The target is a bacterial helix-turn-helix transcriptional regulator.

Target sequence: MIRLVLNQYLDKKGITRYELSKRTGIRFQIVDNYYKNKVVRYDSDLLNRMCEALNCDITDLIEYQKDETP

Starting nanobody, numbered sequentially along the chain: QVQLQESGGGLVQPGGSLRLSCAASGLTFSLYDMGWFRQAPGKEREFVAMIDAGGSATDYADSVKGRFTISRDNGKNTVYLQMDSLKPEDTAVYYCAASKGSSDLVAPGMYFDSWGQGTQVTVSS

A model of the two together, with the target as the first chain:
């Protein structure tokens, strides 16, 4: 499944959702939705802004975990 | 004209509690994200907590997580900061701040553009 790991990244780096909202210009409510994995459709512009603001790669913020079949 | 007035500051012993209030006027309060900041002598102003216009999204500085709780009452145009388990390092002037929300997902400019005058919180034995 595809899921955001923004929460893990921000918590590890000690970056608040407020700070990310400030850096990116993204509304705080929207940053919080990404942080809480409440987003069903991902906006590529918002993800790009987050990567630029965090100076990270998209793979730091989103992952694909394949279904595990033994 | 947005006006913000903080109250509830004072002197408290370590481990004690205070509840700050911020009354807002000159705005449609339900459209504003609200925040609390603090500034200790000789230090830069720092983020403490914020709550979105709808009240469902909150965030806190790591230094206050689990001890402080932000809330809002849109019927009273008031945002609160409940401060528990206070420590000497919490001593600062606490400021209320407001940011008008936008219909856009992204808004340019300063995030918080309206500020109160501050209320002093002193944690000392």
């Amino acid at each position: 499944m595809i899921r955001l790991v923004l929460n893990q990244y921000l918590d590890k780096k000690g970056i608040t959702r407020y700070e990310l909202s400030k850096r990116t210009g993204i509304r705080f409510q929207i940053v919080d939705n990404y942080y809480k994995n409440k987003v069903v459709r991902y906006d590529s512009d918002l993800l790009n802004r987050m990567c630029e603001a965090l100076n990270c790669d998209i793979t730091d913020l989103i992952e694909y975990q394949k279904d595990e079949t033994p | 004209q947005v006006q913000l007035q903080e109250s509830g500051g004072g002197l408290v012993q370590p481990g004690g509690s205070l509840r700050l209030s911020c009354a807002a006027s000159g705005l449609t309060f339900s459209l504003y994200d609200m925040g609390w900041f603090r500034q200790a002598p000789g230090k830069e102003r720092e983020f403490v907590a914020m709550i979105d216009a709808g009240g469902s999204a909150t965030d806190y500085a790591d230094s206050v997580k689990g001890r402080f709780t932000i809330s809002r009452d849109n019927g009273k145009n008031t945002v609160y900061l409940q401060m528990d388990s206070l420590k000497p390092e919490d001593t600062a002037v606490y400021y209320c701040a407001a940011s008008k929300g936008s219909s856009d997902l992204v808004a340019p400019g300063m995030y918080f553009d309206s500020w109160g005058q501050g209320t002093q919180v002193t944690v000392s034995s």

All structures and binding effects described here are computed, not measured, and may be mistaken.

The first mutant, M50W/D59Y, alters CDR2 of the starting nanobody, which serves as the initial reference. Binder M50 rests against target Y18 and F28. Binder D59 forms a salt bridge with target R17, hydrogen-bonds to the backbone of R17 and Y18, and packs against R17 and F28. The mutant is predicted to bind much more weakly and is not retained. It yields no reliable pose. Lost charge pairing and crowding by two large rings are both plausible causes, but the effects of the edits cannot be separated.

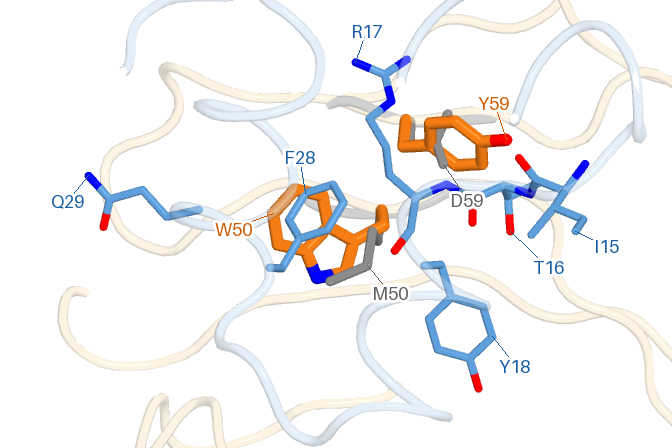
M50W/D59Y superposed on the reference pose near target R17, Y18 and F28, with old side chains in gray, new ones in orange and target residues in blue. Here and below, any dashes link polar atoms that lie close in one sampled model; some don't hold up in repeat predictions, and the text doesn't count them.

F112K replaces a CDR3 phenylalanine that lies against target Y18. The edit is predicted to be strongly deleterious and is dropped. No dependable complex is obtained. Binder F37, F47 and M50 also pack on this tyrosine, so the lysine probably puts a charge into a hydrophobic cluster while removing one of its rings.

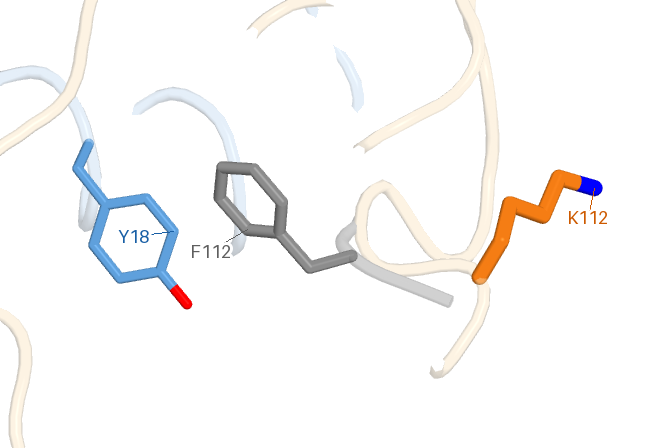
F112K superposed on the reference pose beside target Y18.

D59L removes the aspartate that pairs with target R17 and bonds to the backbone of R17 and Y18, this time leaving binder M50 intact. Much weaker binding is predicted, and the reference stands. The placement of the mutant is uncertain. Leucine is similar in size to aspartate but can neither accept hydrogen bonds nor balance an arginine, which suggests that this site needs the chemistry of the carboxylate.

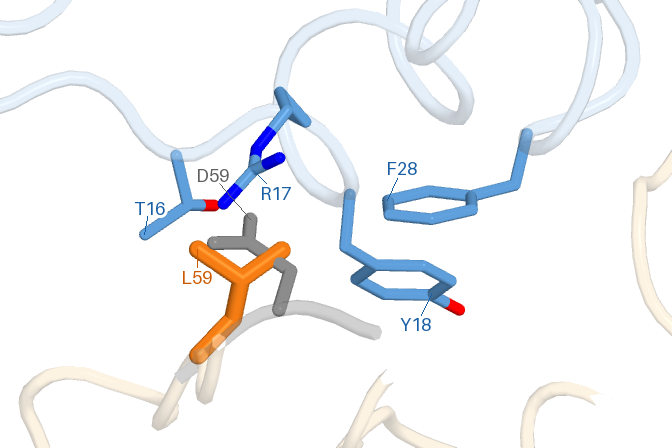
D59L with target T16, R17, Y18 and F28.

In CDR1, D33M changes a residue that only grazes target F28. This mutant is predicted to bind far more weakly and is discarded. It has no well-defined pose, and the faint original contact does not explain so large an effect. The longer side chain may not fit, or the negative charge may matter close to target R27.

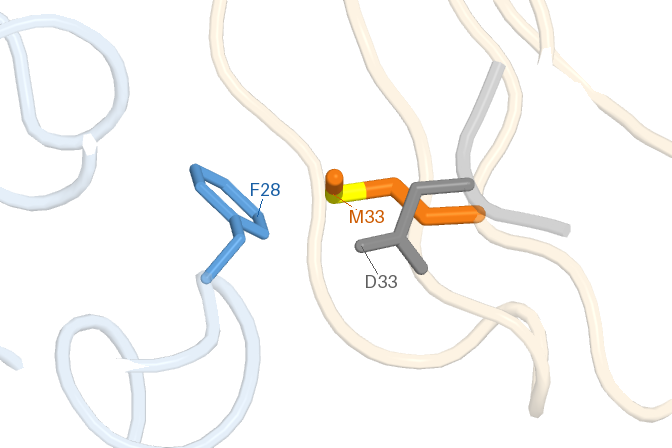
D33M beside target F28.

A107E alters a CDR3 alanine whose backbone hydrogen-bonds to that of G25, in a target loop. The edit is predicted to be strongly beneficial, and the mutant becomes the reference. The glutamate itself makes only marginal contact with target G25, but its neighbors rearrange. Binder D104 takes over from L105 both the backbone bond to target R27 and the packing on I30. Binder L105 now lies against target I26, and binder V106 supplies the backbone bond to G25. In CDR2, S56 loses its bond to target K36. The gain probably comes from CDR3 shifting by about one residue along the target loop, since the new charge has no evident partner.

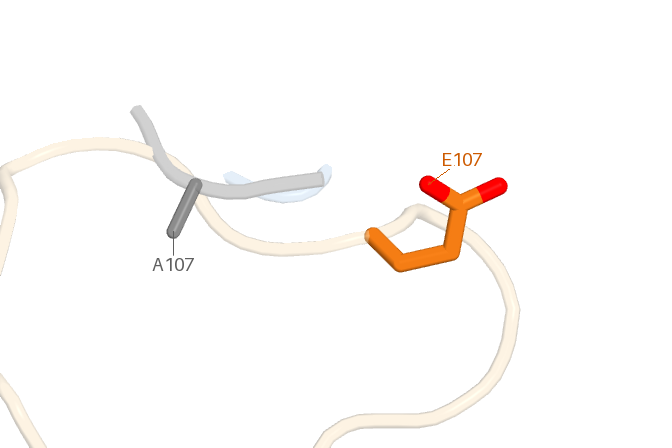
A107E with the earlier binder superposed on the mutant pose, where no target residue is near enough to be drawn.

D59Q/G109W combines edits in CDR2 and CDR3. Binder D59 still holds target R17 and Y18, while G109 makes a backbone-to-backbone hydrogen bond with target K22. The pair is predicted to be highly deleterious and is not carried forward. No trustworthy pose emerges. Glutamine is longer than aspartate and uncharged, and tryptophan adds bulk where the binder backbone approaches the target closely. Either edit could be responsible.

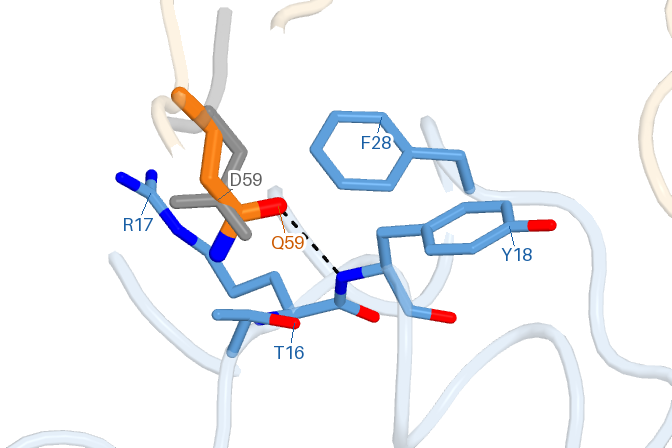
The D59Q edit with target T16, R17, Y18 and F28.

V106F enlarges the CDR3 residue that packs on target G25 and bonds to its backbone. The mutant is predicted to bind more tightly and replaces the reference. The phenylalanine keeps both interactions and extends its packing to target I26 and R27. Nearby, binder P108 gains contact with target G25, and binder Y111 trades packing on target K22 for Y18. A hydrophobic side chain larger than valine may cover this loop better or help seat the rest of CDR3.

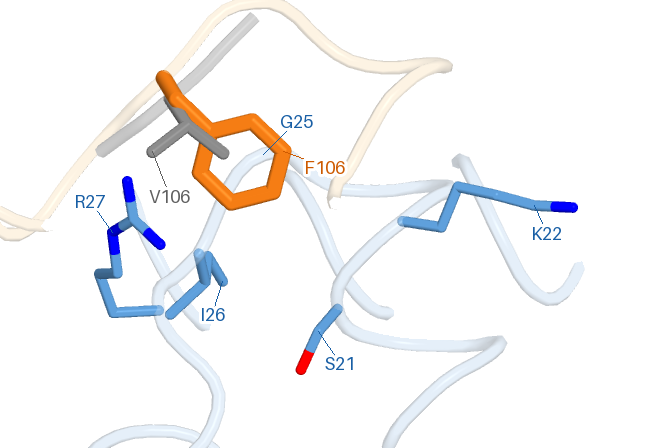
V106F with target S21, K22, G25, I26 and R27.

S103D introduces a negative charge at a CDR3 position whose backbone hydrogen-bonds to target R27. The edit is predicted to be neutral, so serine is kept. The aspartate preserves the backbone bond but forms no salt bridge. Because the interaction uses the main chain, the identity of the side chain probably matters little.

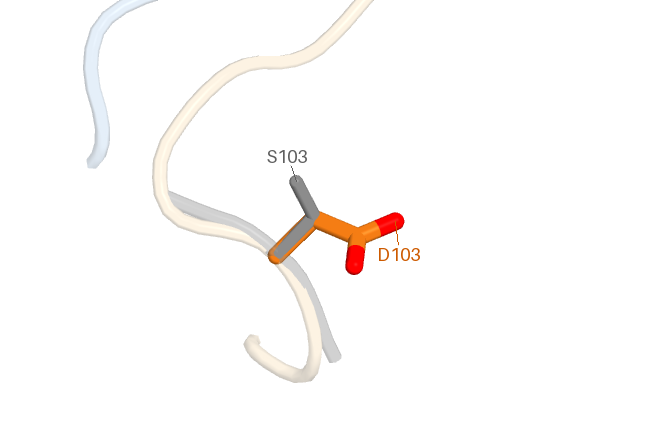
S103D, with no target residue near enough to be drawn.

G101A/S102D changes adjacent CDR3 residues. Binder G101 only brushes target R27, and S102 has no persistent contact with the target. Tighter binding is predicted, and both edits join A107E and V106F in the reference. The contacts do not explain the gain, as A101 still just brushes target R27 and D102 has no steady partner. Alanine may restrict the flexibility of the loop, and aspartate may suit the positive charge of the nearby target surface, but neither edit is tested alone.

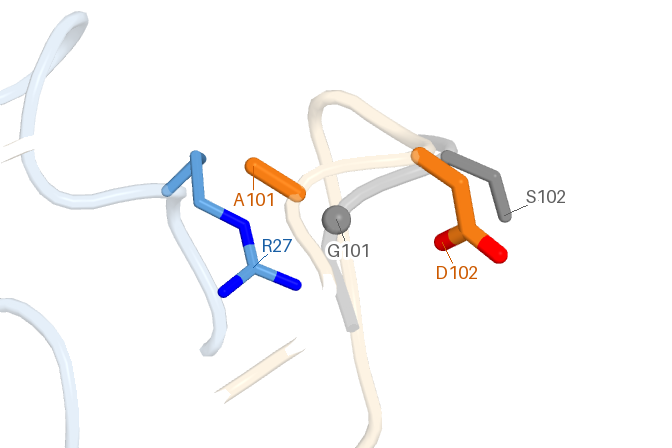
G101A/S102D near target R27.

S99W replaces a CDR3 serine that hydrogen-bonds to target R27. Predicted binding is essentially unchanged, and the edit is not adopted. The tryptophan makes no lasting target contact, and the interactions around the arginine are redistributed. Target R27 loses a salt bridge to binder D33, a bond to the K100 backbone and packing with F106, while gaining a salt bridge to binder D104 and a bond to the A101 backbone. Binder Y111 also regains contact with target K22. The new interactions appear to compensate for those lost.

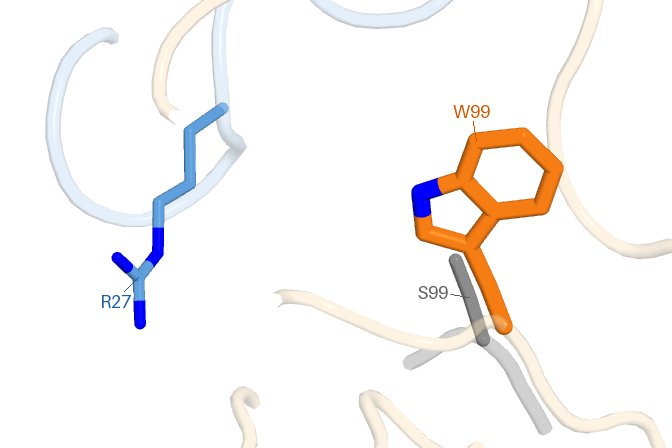
S99W near target R27.

D33Y/S99T alters both a salt bridge and a hydrogen bond to target R27, made in the reference by binder D33 and S99, respectively. The mutant is predicted to bind much more weakly and is set aside. It cannot be placed on the target with confidence. The tyrosine is the more drastic change and the likelier cause, although this mutant alone cannot establish that.

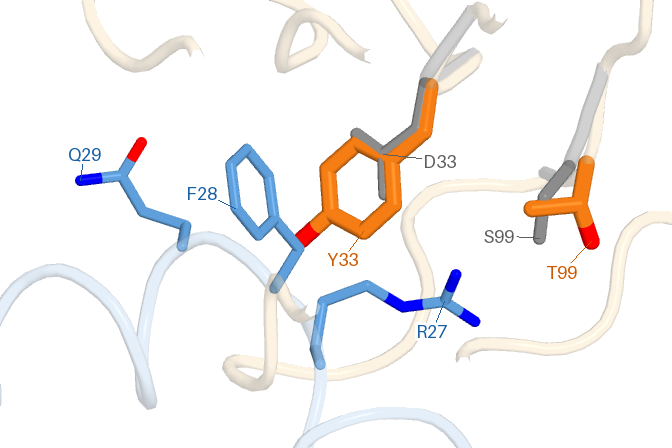
D33Y/S99T superposed on the reference pose near target R27, F28 and Q29.

D33Y by itself replaces the aspartate paired with target R27 and leaves binder S99 in place. It is predicted to be strongly deleterious, and the reference is unchanged. Again there is no reliable pose, so D33Y is sufficient to account for the preceding result. Both methionine and tyrosine are larger than aspartate and lack its charge. Since S99W gives up the same salt bridge without a net penalty, crowding at binder position 33 may contribute along with the loss of charge.

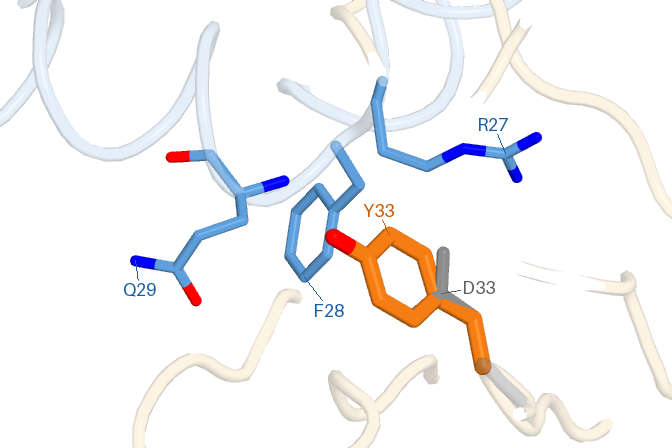
D33Y superposed on the reference pose near target R27, F28 and Q29.

S103N places an amide at the CDR3 position that bonds to target R27 through its backbone. No appreciable change in binding is predicted, and serine again stays. The backbone bond persists. Serine, aspartate and asparagine thus appear interchangeable here, consistent with a side chain that contributes little to the interface.

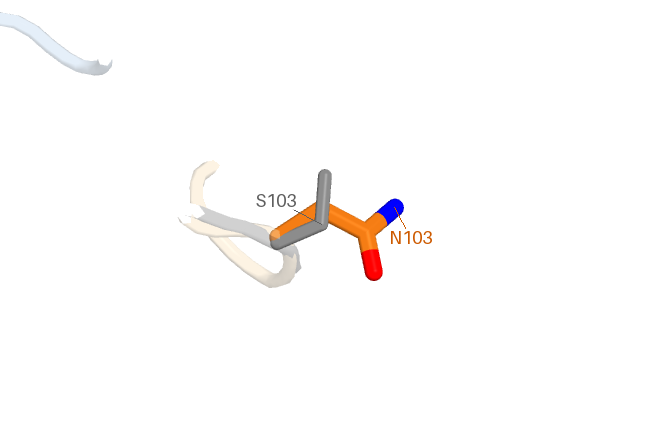
S103N, with no target residue close enough to be shown.

F106I replaces the CDR3 ring that packs across target G25, I26 and R27, at a position that also bonds to the G25 backbone. The mutant is predicted to bind about as tightly as the reference, which keeps phenylalanine. Isoleucine retains the bond and the packing at target G25 but loses the contacts with I26 and R27. Those extra contacts are therefore unlikely to be the whole explanation for the effect of V106F. A hydrophobic residue larger than valine seems sufficient, whether aromatic or not.

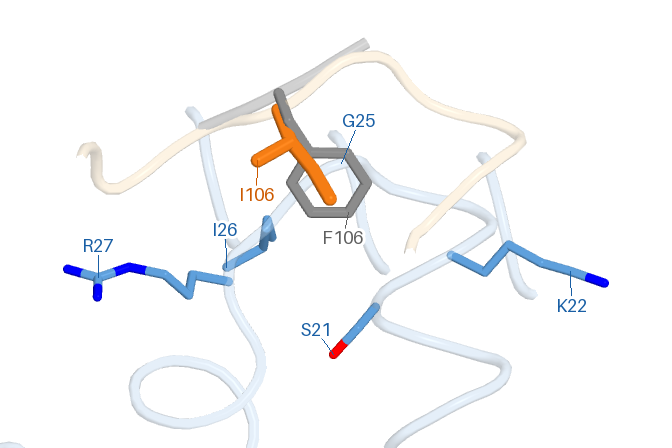
F106I with target S21, K22, G25, I26 and R27.

P108E changes a CDR3 proline that sits against target T24 and G25, where a helix gives way to the loop. The edit is predicted to be deleterious and is not kept. The glutamate still packs on target T24 and forms a salt bridge with R49, but it loses contact with G25. The new charge pair, which probably competes with water, apparently does not make up for the close fit and backbone rigidity of proline.

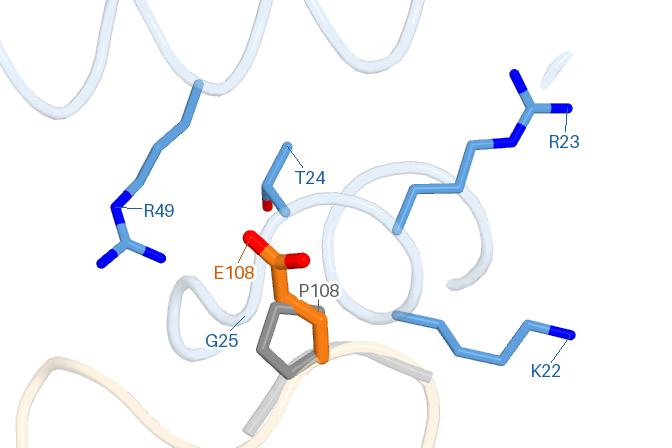
P108E with target K22, R23, T24, G25 and R49.

S56G removes the side chain of a CDR2 serine that only lightly contacts target Q29 and K36. The predicted effect is neutral, and the reference is retained. Glycine keeps just a faint contact with target K36, suggesting that this edge of the interface contributes little.

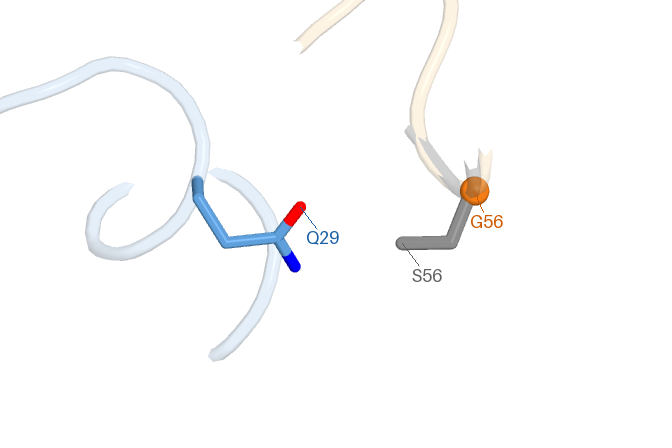
S56G near target Q29.

The best design overall carries G101A/S102D/V106F/A107E, all in CDR3. It has a confidently modelled interface and is predicted to bind much more tightly than the starting nanobody.

Final sequence: QVQLQESGGGLVQPGGSLRLSCAASGLTFSLYDMGWFRQAPGKEREFVAMIDAGGSATDYADSVKGRFTISRDNGKNTVYLQMDSLKPEDTAVYYCAASKADSDLFEPGMYFDSWGQGTQVTVSS

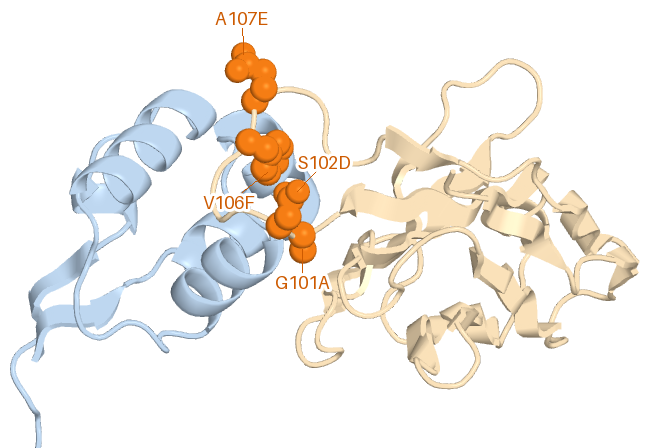
The final complex, with the target in pale blue, the binder in pale orange and the side chains that differ from the start as orange spheres.

The predictions favor a binder that holds both the helix bearing target R17 and Y18 and the stretch from G25 to F28. At the helix, they favor aspartate at binder position 59, where it pairs with the arginine and bonds to the target backbone. Target Y18 is covered by the aromatic and hydrophobic side chains of binder F37, F47, M50, Y111 and F112, although only F112 is tested individually. Binder M50, D52, A57 and Y111 also pack on target F28.

Along the target loop, much of the recognition uses the binder backbone. Positions 104 and 106 pair with the main chain of target R27 and G25, and G109 does the same with K22 just before the loop. This arrangement is favored with glutamate at binder position 107, phenylalanine or isoleucine at 106 and proline at 108, and it benefits from A101 and D102 taken together. Target R27 is further surrounded by polar groups from binder D33, S99, K100, S103 and Y111, with the small, acidic aspartate preferred at 33. Positions 56, 99 and 103 tolerate the single substitutions tried, without gain.

The changes to avoid, according to the predictions, are loss of the carboxylate at binder position 59, larger uncharged residues at 33, lysine at 112 beside target Y18, and exchange of the proline at 108 for glutamate, even though it offers a salt bridge.